# Reading a minibinder's interface with a bacterial acylphosphatase-like domain

Target, a bacterial acylphosphatase-like domain-containing protein: MLQWNIYEISSQTHKLHGVKCRGRIRKFANQSQINLLTENASDIENVVRFAVLVDQDPSEIIDFIRSLFNDVKVTKVETNILNPVLSKLKINKDDRYEI

Starting binder, 92 residues: SAEEEAIKRRLKRKIKKQVKKARKLAKKVARMLRGKDDKVYKHQVKFAFLLIKSGEQYVAENVSEDDLRWHLDMLKGSYKQLKKIEKKIKKQ

Predicted structure:
């Protein structure tokens, strides 16, 4: 079964919710051929979560996020999760994330 | 409980049905992409096949109700993405 690592991103100076953060991350991941899920954290203010498959390197995603928000802190919060259901991460984003 | 097992059986039936639909569409879209230079679409089709294989494992194994619900949502989302790819290729 597929396994995922989950990361949280936060910023002291940038608003991450309501600024198309998830959509831009998802679009970049598709262009980079990385399987990615993302969601705004419902339990923590100004935190965005993303998940990648355990065999995929998140460094390109992290570099992209820092190009958008220069002070972001990225923390790996879960490893080898079969289903990243805690944040109800979705593989299929709304239509605005299509190429 | 008997209620939980009934819910799991229902979800497994839904996953089986969705896997069948998804495999048929993924194969069709993969054929439409053959010989094309659409790397993003090819990647999304490859991921759809990974989700289909994972769905078969979920049906065969003893997994939680929450895991079944989440995977069914993933399969449905992937199916919608495959339909969008199909439409975009037809417009090329």
């Amino acid at each position: 079964m597929l396994q995922w690592n989950i990361y949280e991103i936060s910023s002291q100076t940038h608003k991450l919710h309501g600024v198309k953060c998830r959509g831009r991350i998802r679009k970049f991941a598709n262009q980079s051929q990385i399987n990615l899920l993302t969601e705004n954290a419902s339990d923590i203010e100004n935190v965005v979560r993303f998940a990648v498959l355990v065999d995929q390197d998140p460094s390109e995603i992290i570099d992209f996020i820092r190009s958008l928000f220069n002070d972001v802190k990225v923390t790996k919060v879960e490893t080898n999760i079969l289903n990243p259901v805690l944040s109800k991460l979705k593989i299929n984003k709304d239509d605005r994330y299509e190429i | 409980s008997a209620e939980e097992e009934a819910i799991k059986r229902r979800l497994k039936r839904k996953i089986k049905k969705q896997v069948k639909k998804a495999r048929k569409l993924a194969k069709k879209v993969a054929r439409m992409l053959r010989g094309k230079d659409d790397k993003v679409y090819k990647h999304q089709v490859k991921f759809a096949f990974l989700l289909i294989k994972s769905g078969e494992q979920y049906v065969a194994e003893n997994v939680s109700e929450d895991d079944l619900r989440w995977h069914l949502d993933m399969l449905k989302g992937s199916y919608k993405q495959l339909k969008k790819i199909e439409k975009k290729i037809k417009k090329q």

The site combined the target's N-terminus (Met1, Leu2, Trp4), a stretch from Asn30 to Leu37, and loop residues including Asn83, Pro84 and Ile91. The binder met it with helix 2, helix 3 and the loop between them. All structures and binding outcomes here were computed, not measured. Each trial made one or two swaps in the parent sequence, meaning the best design up to that point.

## Helix 3 and the target's N-terminus

In the first trial, M74E, the binder was predicted to bind far less tightly. Met74 in helix 3 had rested against the target's Leu37 and Ile91, and the variant had no reliable pose. Burying a carboxylate among those nonpolar side chains was probably too costly.

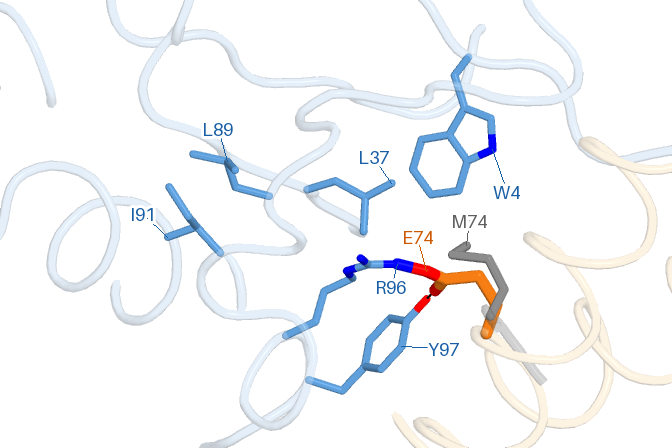
M74E near the target's Leu37 and Ile91, with the old side chain gray, the new one orange and target residues blue. Here and below, any dashes link polar atoms that lie close in one sampled model; the text goes by what most predictions agree on, which may be fewer bonds.

The S54D variant performed better than the parent sequence in the predictions. Ser54 in helix 2 had simply leaned on the target's Leu2. Asp54 kept that contact, reached Met1 and hydrogen-bonded to the Leu2 backbone. A carboxylate is a good partner for an exposed backbone NH, which may explain the gain. The swap was carried forward.

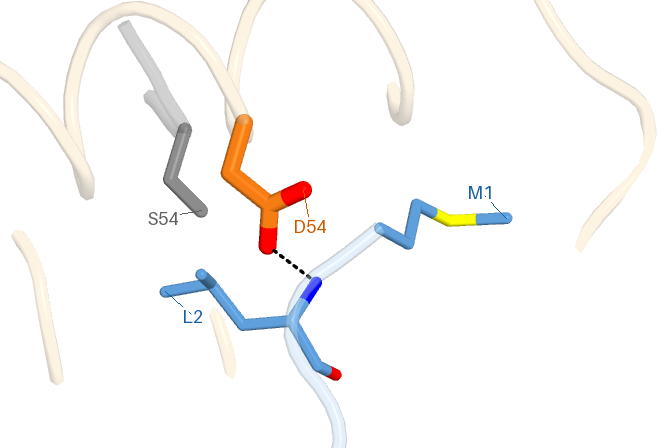
S54D beside the target's Met1 and Leu2.

D73I appeared to make little difference to predicted binding. In helix 3, Asp73 had grazed the target's Lys88, and Ile73 only grazed Asp94. The pose shifted, bringing the binder's Asp66 and Trp70 against the target's Leu86, but without a clear benefit, so Asp73 stayed.

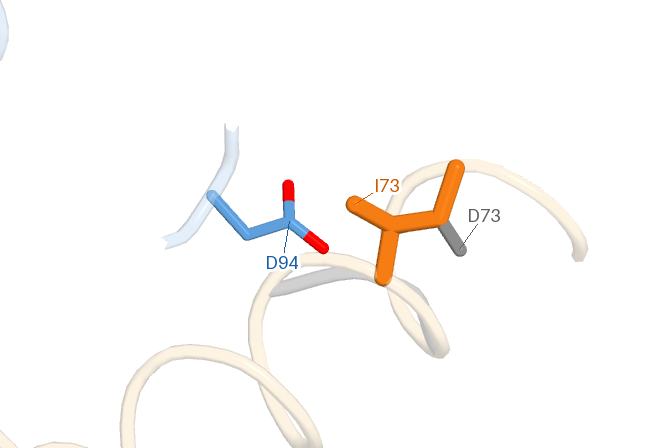
D73I near the target's Asp94, with the old binder overlaid on the new pose.

Pairing E61M with G77F brought a steep decline in predicted affinity. Glu61 in the binder's loop had lain against the target's Met1, while Gly77 in helix 3 had brushed Leu89 and Ile91. No dependable pose emerged. Losing the charge or crowding the space over the glycine could each have been responsible.

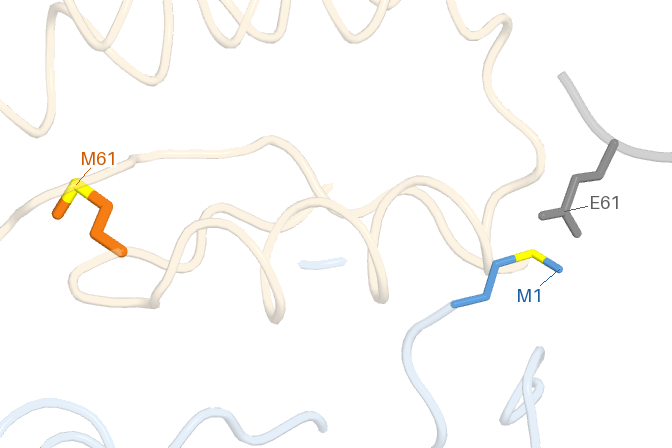
E61M near the target's Met1, with the variant overlaid on the earlier pose.

## Around the target's Asn30

For the H43F variant, the modelled interface bound about as well as before. His43 in helix 2 had packed against the target's Gln33 and Ile34 and hydrogen-bonded to Asn35. Phenylalanine could not make that bond, but it touched all three and Asn30 too. Broader packing may have offset the lost bond. His43 was retained.

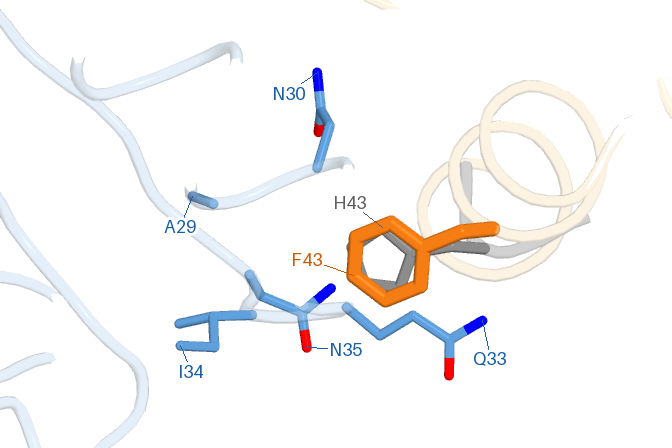
H43F among the target's Asn30, Gln33, Ile34 and Asn35.

The interaction made by the V40I and F47I variant was predicted to be much weaker. Both positions lay in helix 2. Ile40 touched the target's Asn30 and Gln31 just as valine had. Phe47, however, had pressed on the target's Trp4 and Asn35, whereas Ile47 merely skimmed Asn30 and Asn35. Losing the aromatic contact with Trp4 seemed the likelier cause, although neither swap was tried alone.

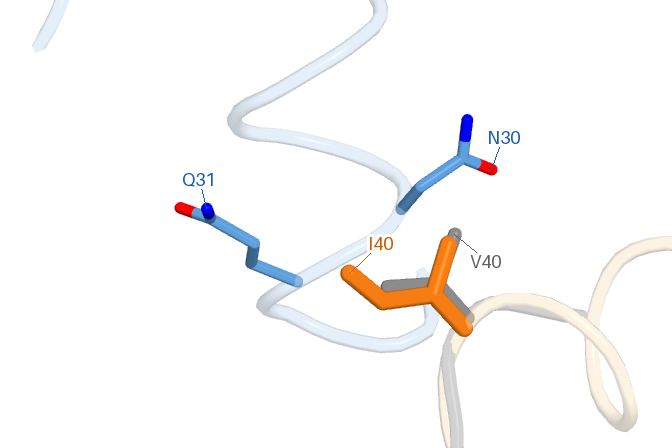
V40I beside the target's Asn30 and Gln31, with the old binder overlaid on the new pose.

With H71S, the binder was expected to bind more tightly. Neither side chain at this helix 3 position made steady contact with the target, but the pose shifted. The binder's His43 traded its hydrogen bond to the target's Asn35 for one to the Ile34 backbone, and its Tyr58 gained one to the target's Leu82 backbone. The smaller residue perhaps let the helices settle differently. Ser71 joined Asp54 in the parent sequence.

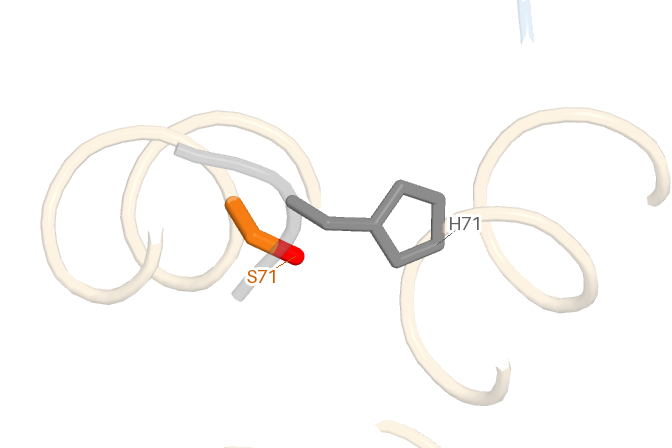
H71S, with no target residue close enough to be drawn.

The variant carrying V40M and L75R performed far worse in the predictions. Met40 kept valine's contacts with the target's Asn30 and Gln31 and also reached Lys27, Asn92 and Lys93. Position 75 in helix 3 had no steady partner before or after. The binder sat in a different pose, showing that extra contacts need not mean a better fit. The two swaps' effects could not be separated.

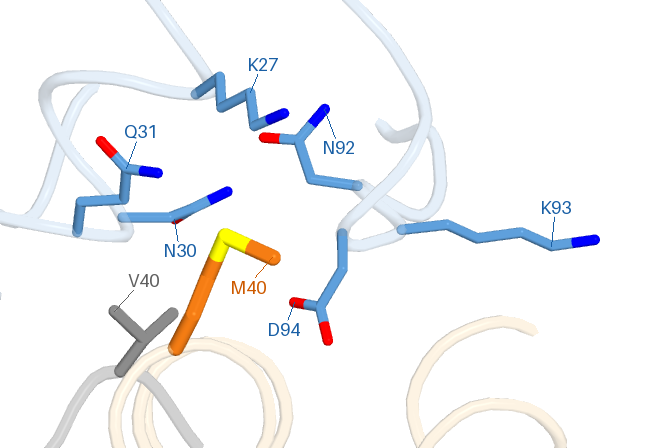
V40M among the target's Lys27, Asn30, Gln31, Asn92 and Lys93.

## The binder's loop and helix 2

E61S appeared highly detrimental to predicted binding. The binder's Glu61 had contacted the target's Met1, and with serine no convincing pose was found. The long, acidic side chain may have suited the positively charged N-terminus or steadied the binder's own loop. Either would also fit the earlier loss with methionine at this position.

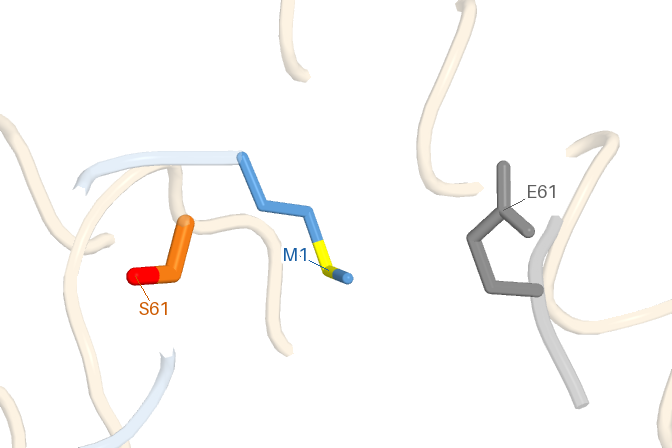
E61S near the target's Met1, with the variant overlaid on the earlier pose.

V63L left predicted affinity essentially level with the parent sequence. Valine and leucine at this loop position both packed against the target's Met1. The extra carbon found no new partner, and Val63 remained.

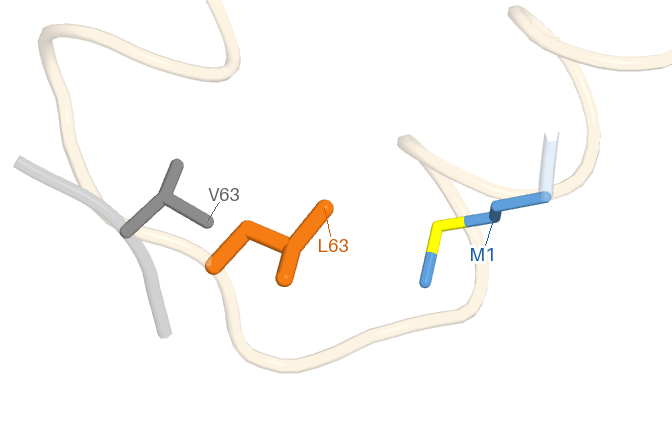
V63L beside the target's Met1.

For the Q44Y variant, the computed interface bound worse. Gln44 in helix 2 had rested on the target's Asn30, but tyrosine found no lasting contact. The pose moved, and the binder's His43 lost its hydrogen bond to the target's Ile34 backbone. The rigid ring apparently fitted this polar edge less well than flexible glutamine.

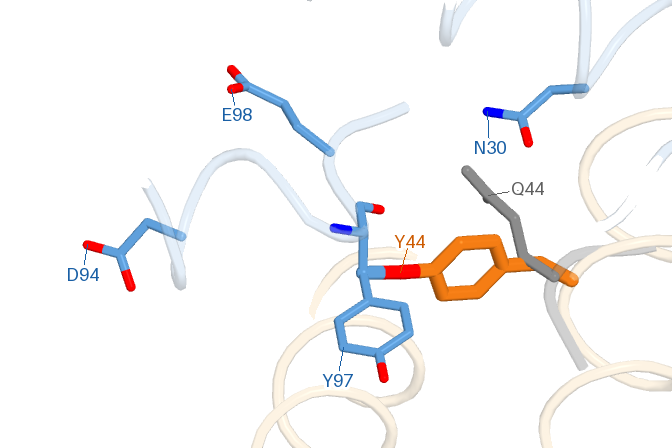
Q44Y with the target's Asn30, Asp94, Tyr97 and Glu98.

The H43N variant's interaction was predicted to lose strength. His43 had covered the target's Asn30, Gln33 and Ile34 and bonded to the Ile34 backbone. Asparagine hydrogen-bonded to Asn35 but packed only on Gln33, and in the shifted pose the binder's Gln44 came away from the target's Asn30. Since phenylalanine had been tolerated, a ring's broad surface probably mattered more here than hydrogen bonding alone.

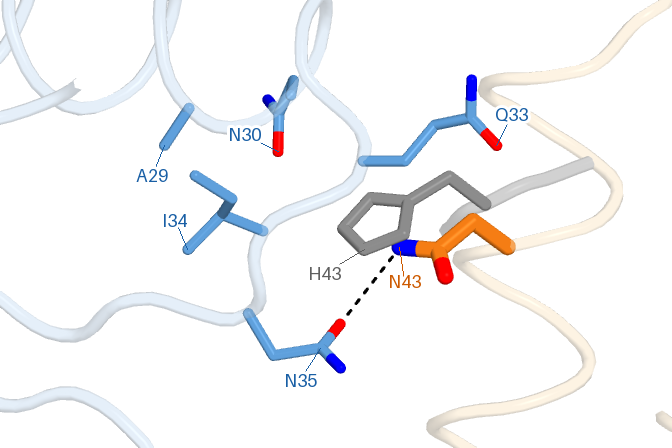
H43N among the target's Asn30, Gln33, Ile34 and Asn35.

## The target's Asn83 and helix 3

With Y58N and L75R together, the binder was predicted to bind more tightly. Tyr58 in helix 2 had packed on the target's Met1 and bonded to the Leu82 backbone, while Leu75 had lacked a steady partner. Asn58 and Arg75 both hydrogen-bonded to the target's Asn83, whose amide can donate and accept such bonds.

As the pose shifted, the binder's Phe47 and Leu50 gained contacts with the target's Leu37 and Leu2, respectively. In exchange, the binder's Asp67, Trp70 and Met74 let go of the target's Asn83, Pro84 and Leu37. Neither swap could be credited alone, and L75R's earlier showing beside V40M suggested that context mattered. Both were carried forward.

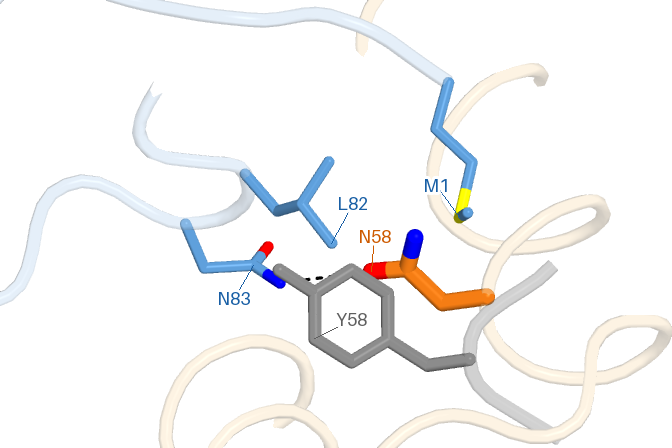
Y58N with the target's Met1, Leu82 and Asn83.

The S71Q variant performed worse than the parent sequence in the predictions. Serine and glutamine both only brushed the target's Asn83, but the pose moved. The binder's Trp70 and Met74 regained the target's Pro84 and Leu37, while its Arg75 lost the bond to Asn83. As with histidine, a larger residue at position 71 seemed to seat the binder less favorably.

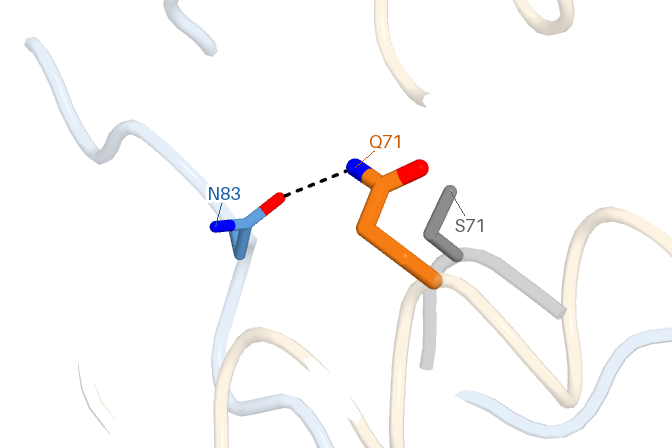
S71Q near the target's Asn83.

K76H with K84H appeared very harmful to predicted binding. Neither helix 3 lysine had held a steady target contact. His76 just reached the target's Ser42, His84 had no stable partner, and the binder adopted another pose. Direct contacts did not explain the loss.

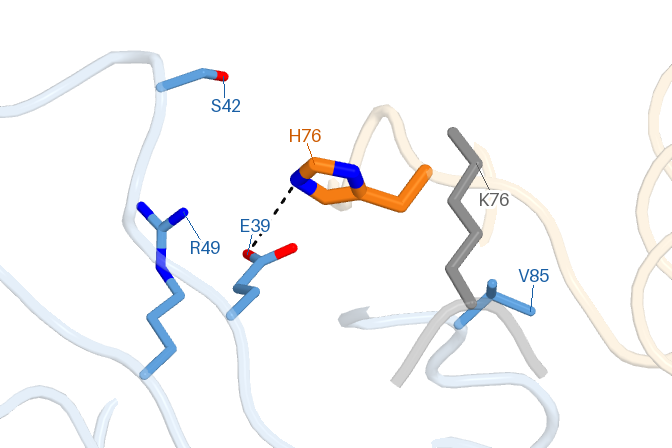
K76H with the target's Glu39, Ser42, Arg49 and Val85, the old binder overlaid on the new pose.

Combining S71K with Q81R produced a sharp drop in predicted affinity. In helix 3, Ser71 had lightly touched the target's Asn83, and Gln81 had made no consistent contact. The variant could not be placed reliably. A long lysine would fit the apparent dislike of bulk at position 71, but Arg81 may also have contributed.

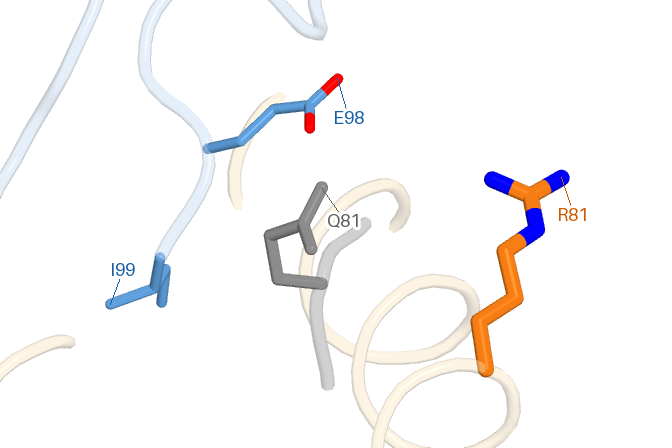
Q81R near the target's Glu98 and Ile99, with the variant overlaid on the earlier pose.

For the K80N variant, the modelled interface bound worse. Neither residue at this helix 3 position touched the target steadily, so contacts offered no explanation. Asparagine's poorer helix-forming tendency or the loss of positive charge might have played a part.

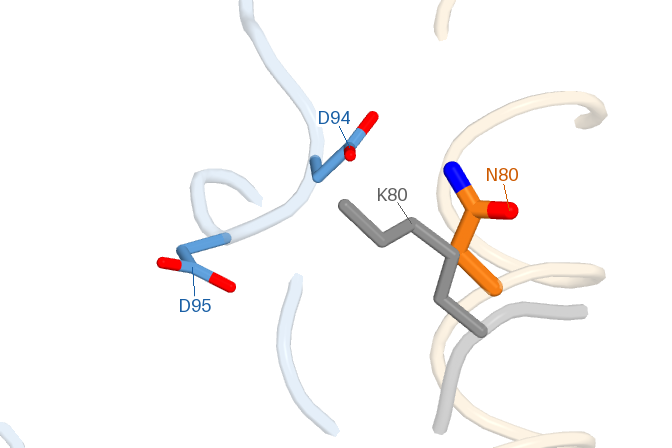
K80N near the target's Asp94 and Asp95.

## The interface as a whole

The best design carried S54D, Y58N, H71S and L75R. It was predicted to bind far better than the starting binder, with a confidently modelled interface.

Its sequence: SAEEEAIKRRLKRKIKKQVKKARKLAKKVARMLRGKDDKVYKHQVKFAFLLIKDGEQNVAENVSEDDLRWSLDMRKGSYKQLKKIEKKIKKQ

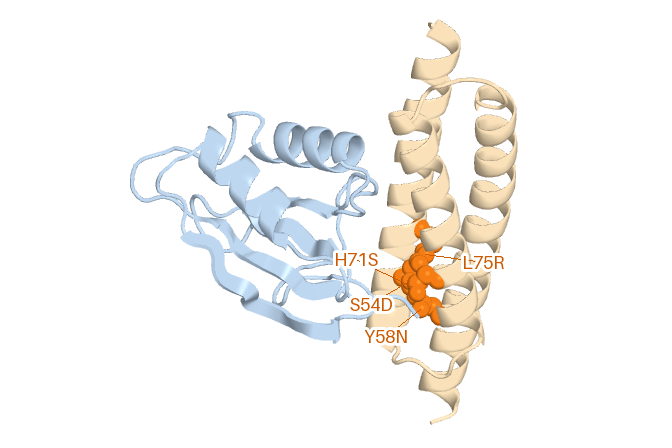
The final complex, with the target pale blue, the binder pale orange and the side chains that differ from the start as orange spheres.

At the target's Met1 and Leu2, the predictions favored backbone hydrogen bonds from the binder's Asp54 and Gln57, supported by Leu50, the acidic Glu61 and either valine or leucine at 63. Around the target's Trp4, Leu37, Pro84 and Val85, they favored large hydrophobic side chains, supplied by the binder's Phe47, Trp70 and Met74. The target's Asn30 to Asn35 stretch suited a ring at binder position 43, flanked by Val40 and Gln44. The target's Asn83 was best met by the polar pair Asn58 and Arg75, with a small serine at binder position 71.

The predictions argued against a negative charge at binder position 74, a short neutral residue at 61, tyrosine at 44, asparagine at 43 and bulk at 71. They also cautioned against treating helix 3 lysines such as Lys80 as freely replaceable, even where they made no steady contact with the target.